Client: The target is acylphosphatase from Floccifex: MFPFKKKKQEQIILNPEDKRFCFHFYGKVQGVGFRFVCSQYALQYHLTGWVCNEKDGSVILQIQGCVDKIQQLIQQLHKDTYIRIESYDFKEIPVVKESGFVAKY

The starting nanobody is: QVQLVESGGGLVQAGGSLRLSCAASGFTISNHIMRWYRQAPGKEREWVAAIGGFLGSTYYADSVKGRFTISRDNAKNTVYLQMNSLKPEDTAVYYCNVIIRKGGPGRTDYWGQGTQVTVSA

This is the structural model for those sequences.
């Protein structure tokens, strides 16, 4: 049964070349606009995923889309005046069907 | 344990080139952001360049962009700084740096002993 309501379902079509990564950032990364910068560039670059502060002061970012655009987003985080990334880990994870980018609080 | 050993410094005339090396042990450089800093006499230590992380991205201070190139050889676990078009203001002790978090609450900031670069006019 397919609801007639337009708001429920837009078909999410994955680009076959899209990849997804999980980054874990350490440093001066909370309280400095990290999640805001991620959201702005994810929107601009048509990337999906989410970003979340961790209790230990770190930030987790899951981001999906064109790898070159993901790289550009990471570059923008390094260029930011207030964000200071001291180290991070990353790994590739399976792509998922999703739309949009969410800053989790 | 973790060690960083810089080499390749020396005396060079303005306009010349030098290549610095940072040999790392006790960890794998490809998994970390590796950085070069420098400290000129009477000045605070300043960041110069970084390499690492996702897709081997590189970053440079504005004062060295276009003249310096950071690179790495993961098989040798070594980071390099190619310095071209050197100027007297590049005179400093150059340091290699990494910050490592080892599965615990703390982090450790590792530095080499530094290598002197002197650029004569």

Consultant: Every structure and effect on binding discussed here is a computational prediction, not a measurement.

Client: Numbering sequentially along each chain, what does G52T do in the binder's CDR2? The glycine only grazes target Y88.

Consultant: It comes out ahead in the prediction and becomes the incumbent. T52 rests against target H78 and Y88 and hydrogen-bonds to Y88, while binder R101 gains a salt bridge to target E86. Threonine probably fills space that glycine leaves empty.

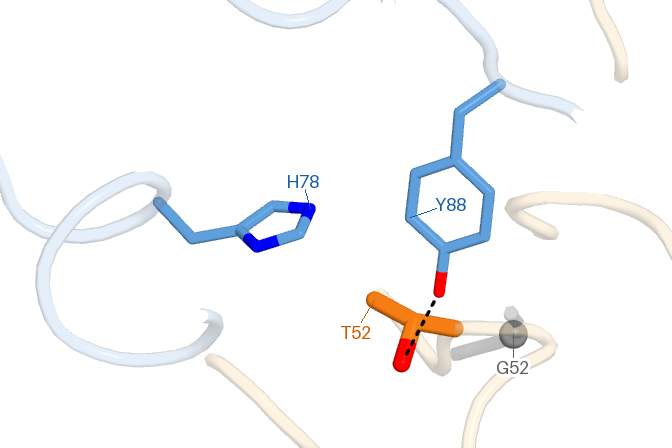
G52T beside target H78 and Y88, with the old residue gray, the new one orange and the target's residues blue. Throughout, dashed lines are the polar contacts of just the one model drawn; only those that persist from model to model count as bonds in the text.

Client: And G53F next door? That glycine makes a backbone hydrogen bond to target Y88.

Consultant: Predicted affinity is higher, so the change is kept. F53 retains the backbone bond and lies against target Y88 and F90, though binder T52 loses its hydrogen bond to Y88. Covering those aromatic rings likely outweighs the loss.

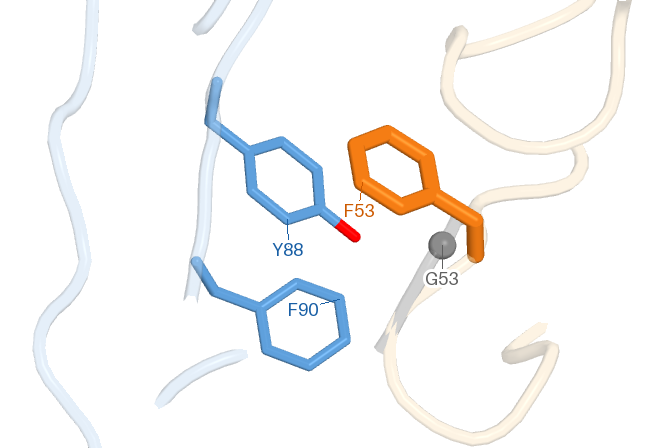
G53F with target Y88 and F90.

Client: What about S57F, also in CDR2? The serine hydrogen-bonds to target Q71.

Consultant: This candidate ranks far worse, and serine stays. No reliable binding arrangement emerges, so there are no new contacts to describe. A bulky ring that cannot replace the hydrogen bond may suit this polar spot poorly.

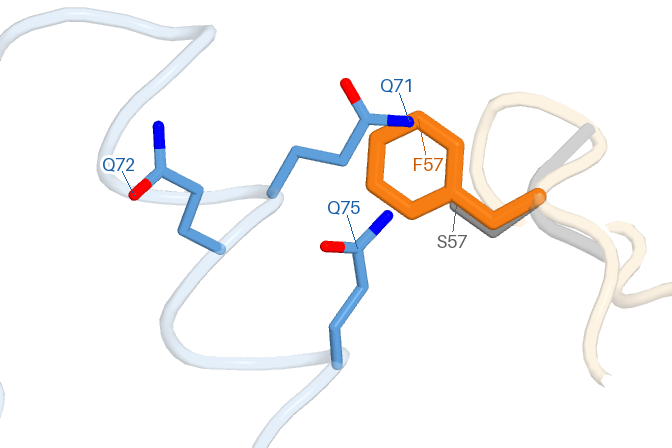
S57F laid onto the earlier design's pose, near target Q71, Q72 and Q75.

Client: Binder F54, in CDR2, touches target F21, F23, I70, Q71, I74, Y88 and F90, with a backbone hydrogen bond to Y88. How does F54W fare?

Consultant: It falls far behind in the prediction and is dropped. The binder's placement becomes uncertain. Phenylalanine occupies a largely hydrophobic pocket between a helix and strands, and tryptophan's larger ring system may not fit there.

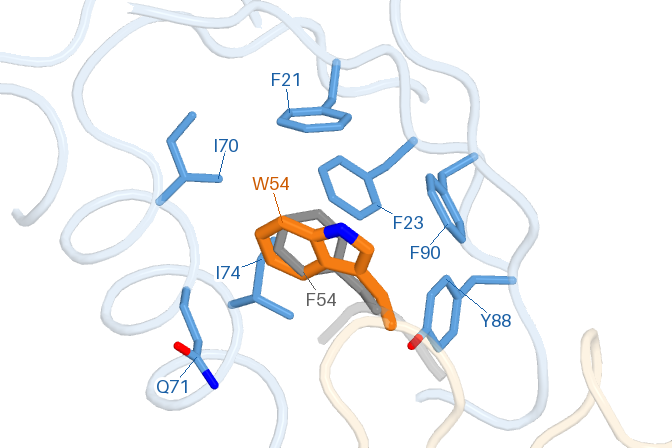
F54W among target F21, F23, I70, Q71, I74, Y88 and F90.

Client: Suppose F53P and R107L come together. Binder F53 contacts target Y88 and F90 and has its backbone bond to Y88, while R107, in CDR3, forms a salt bridge with target E86.

Consultant: The pair ranks far better, and both changes join the incumbent. P53 still meets target Y88 and F90, without the backbone bond, and L107 leans on target Y26 and E86. Binder T52 loses contact with target H78, as does binder Y59 with target K79. Proline may stiffen CDR2 in a useful shape, and leucine may suit the tyrosine ring, but neither can be credited alone.

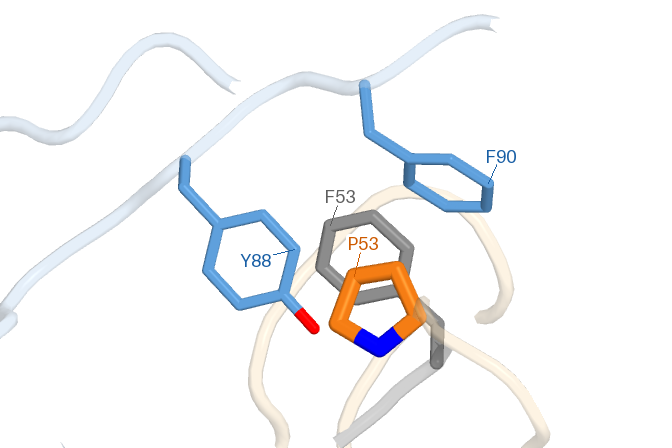
F53P with target Y88 and F90.

Client: How about S57D, replacing the serine that bonds to target Q71 with an acid?

Consultant: Predicted affinity is about the same, so the incumbent stands. D57 touches target Q71 and hydrogen-bonds to both Q71 and Q75. The cost of stripping water from a charged group may cancel the benefit of the added bonding.

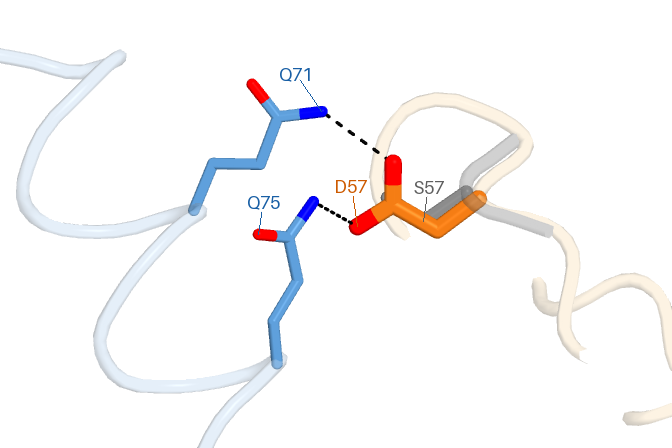
S57D with target Q71 and Q75.

Client: What happens with F54M, where the binder's ring sits in the pocket that includes target F21, F23 and F90?

Consultant: Predicted affinity is far lower, and F54 remains. The complex has no dependable modelled geometry. Methionine is hydrophobic but flexible, which suggests that the pocket needs a particular shape as well as a greasy occupant.

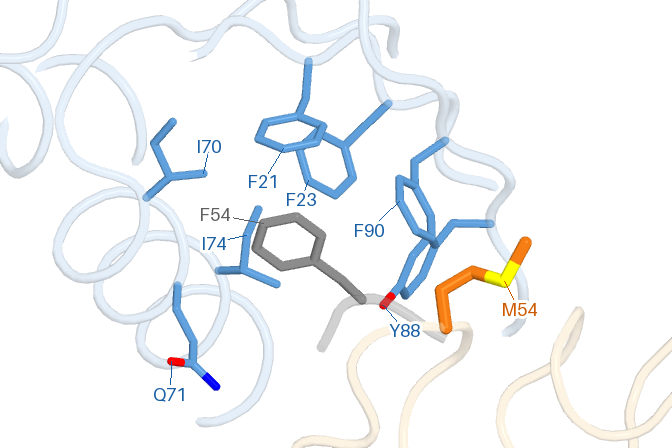
F54M laid onto the earlier design's pose, among target F21, F23, I70, Q71, I74, Y88 and F90.

Client: And L107H? The leucine lies against target Y26 and E86.

Consultant: It comes out roughly level in the prediction, and leucine is retained. H107 just brushes target E86. Binder R101 loses a hydrogen bond to target Y26 but gains a salt bridge to E86, so the gains and losses may balance.

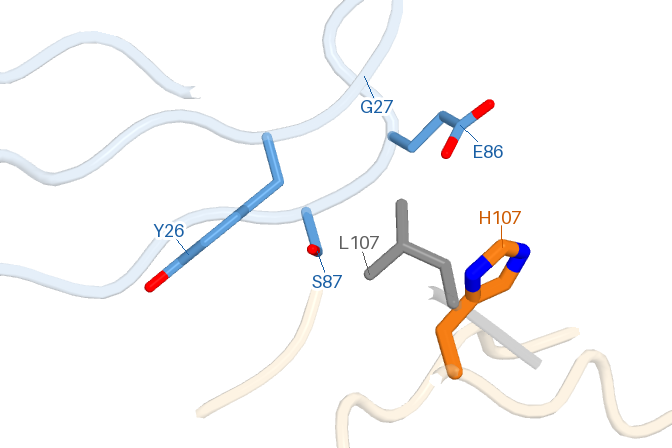
L107H near target Y26, G27, E86 and S87.

Client: R101 itself, in CDR3, both rests on target Y26 and hydrogen-bonds to it. What does R101Y do?

Consultant: That candidate ranks far worse and is set aside. The prediction cannot place it with confidence. A rigid ring perhaps cannot reproduce the reach and bonding of arginine's long, charged side chain.

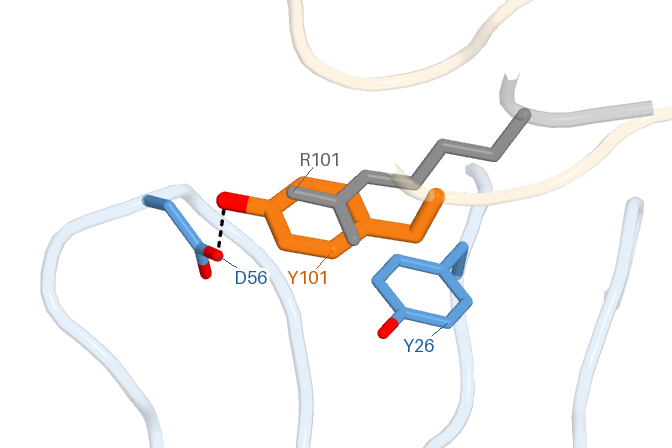
R101Y with target Y26 and D56.

Client: In CDR2, L55 contacts V67 and Q71 on the target's helix. How does L55T compare?

Consultant: It comes out far behind in the prediction, so L55 stays. T55 touches target Q71 and I74 but no longer V67. Binder T52 trades target Y88 for H78, binder S57 switches its bond from target Q71 to Q75, and binder Y59 loses Q75. Binder I99 gains a backbone bond to target S87. The shorter, more polar residue seems to give up hydrophobic coverage and unsettle its neighbors.

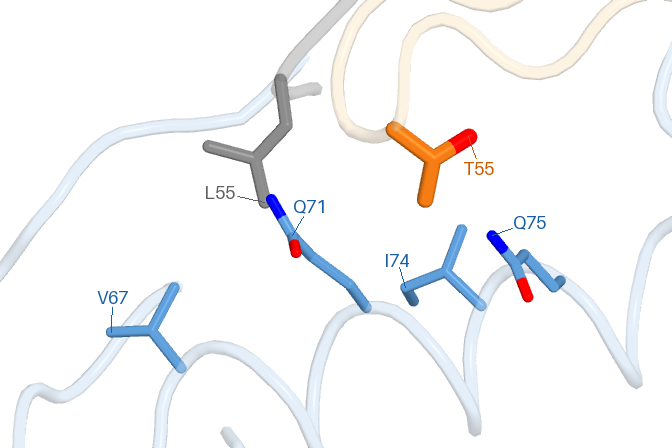
L55T with target V67, Q71, I74 and Q75.

Client: What of I33M in CDR1, where isoleucine sits against target Y88?

Consultant: Predicted affinity drops a long way, and the change is discarded. M33 meets target S87 instead, and the binder shifts. Its N31 gains packing and a backbone-to-backbone bond with target F90, and its H32 reaches target D89. However, binder R35, F54 and S57 lose their hydrogen bonds to target I85, Y88 and Q71, respectively. Compact, branched isoleucine probably helps hold the original alignment.

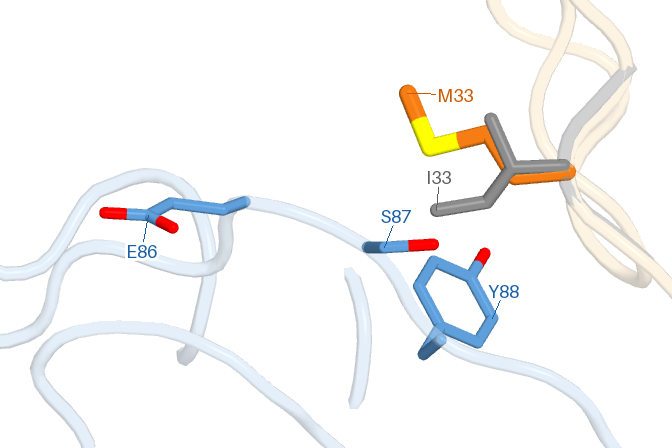
I33M with the old binder laid onto the new pose, near target E86, S87 and Y88.

Client: Take P53L with S57R. The proline touches target Y88 and F90, and the serine bonds to target Q71.

Consultant: Together they rank worse, and neither is kept. L53 holds both aromatic contacts and adds a backbone bond to Y88, while R57 touches Q71 without a hydrogen bond. Binder Y59 now bonds to Q71, and binder F54 loses target I74. A looser loop or a crowding arginine could be responsible, but their effects cannot be separated.

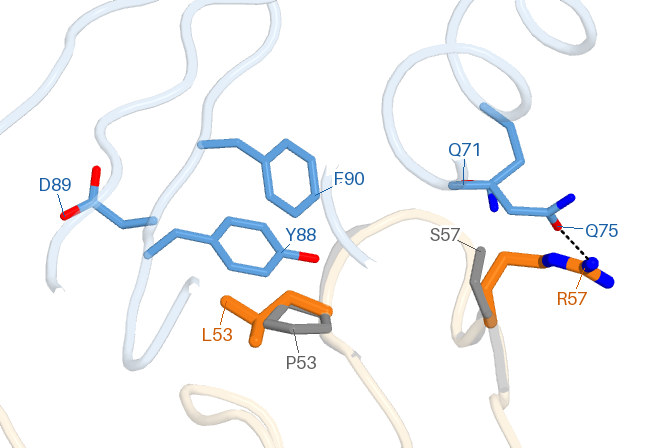
P53L and S57R with target Q71, Q75, Y88, D89 and F90.

Client: And T52I? In the incumbent, the threonine rests on target Y88.

Consultant: The prediction puts it far behind, so threonine stays. I52 keeps Y88 and adds target H78, and the contacts do not explain the decline. The position may have limited tolerance for a larger, wholly nonpolar side chain.

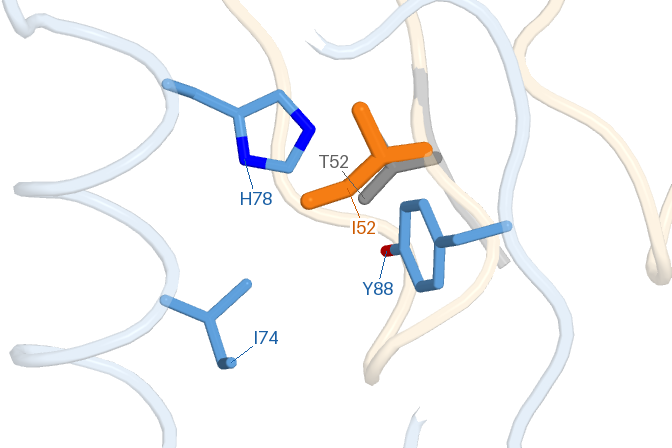
T52I with target I74, H78 and Y88.

Client: What does F54L do in the pocket where phenylalanine meets the target's aromatic residues and I70, Q71 and I74?

Consultant: It ranks far worse, leaving the incumbent in place. No trustworthy bound structure results. Taken with tryptophan and methionine, leucine suggests that the pocket favors a flat ring of phenylalanine's size.

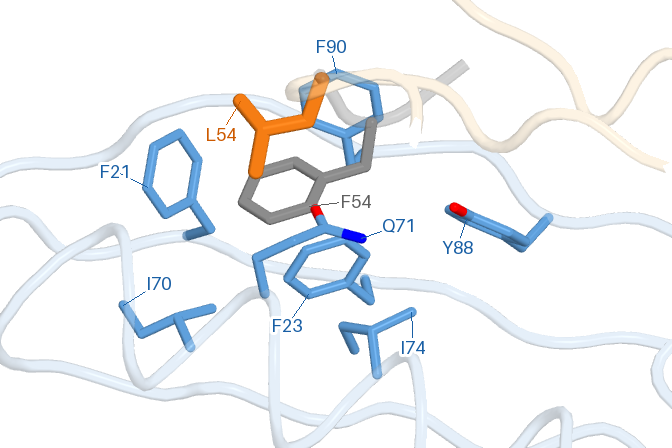
F54L among target F21, F23, I70, Q71, I74, Y88 and F90.

Client: How about R101V, at the arginine that lies on and bonds to target Y26?

Consultant: Predicted affinity is lower, and arginine is retained. V101 still touches Y26 but lacks the hydrogen bond, while binder I99 gains a backbone bond to target S87. Contact alone apparently does not replace arginine's polar tip.

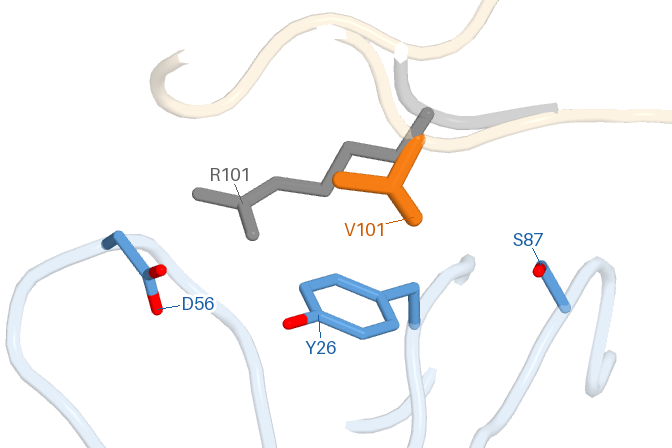
R101V with target Y26, D56 and S87.

Client: And L107N, at the leucine contacting target Y26 and E86?

Consultant: It ranks about the same, so the incumbent is unchanged. N107 makes no lasting contact with the target, and binder R101 loses its bond to Y26. Leucine's contacts therefore seem dispensable, and that hydrogen bond alone is unlikely to explain the value of R101.

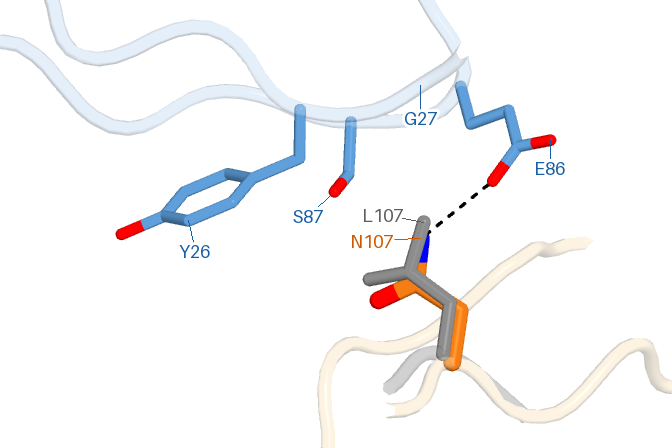
L107N near target Y26, G27, E86 and S87.

Client: Which design is best overall?

Consultant: The one carrying G52T, G53P and R107L relative to the start. It ranks far better than the starting nanobody, with a confidently predicted interface: QVQLVESGGGLVQAGGSLRLSCAASGFTISNHIMRWYRQAPGKEREWVAAITPFLGSTYYADSVKGRFTISRDNAKNTVYLQMNSLKPEDTAVYYCNVIIRKGGPGLTDYWGQGTQVTVSA

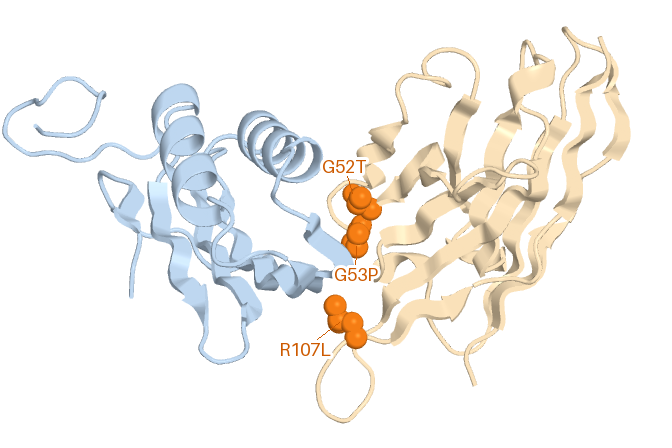
The whole final complex, with the target pale blue, the binder pale orange and the side chains that differ from the start as orange spheres.

Client: So what does this target want from a binder?

Consultant: The predictions favor an interface centered on CDR2, with phenylalanine at 54 in the hydrophobic pocket and leucine at 55 against target V67. Around target Y88, they favor compact binder residues: isoleucine at 33, threonine at 52 and proline at 53, although proline's gain is seen only alongside R107L. In CDR3, they prefer arginine at 101 against target Y26.

Binder R35 bonds to the backbone of target I85 and E86, binder Y59 covers target Q75 and H78, and binder I99 meets E86, but no candidate probes their importance. There is some freedom at binder position 107, where leucine, histidine and asparagine rank alike, and at 57, which accepts the small, polar serine or aspartate.

The predictions argue against resizing or removing the ring at 54, putting a bulky aromatic at 57, or exchanging R101 for tyrosine or valine. They also disfavor the modest-looking I33M, T52I and L55T, each of which makes new contacts yet ranks far worse.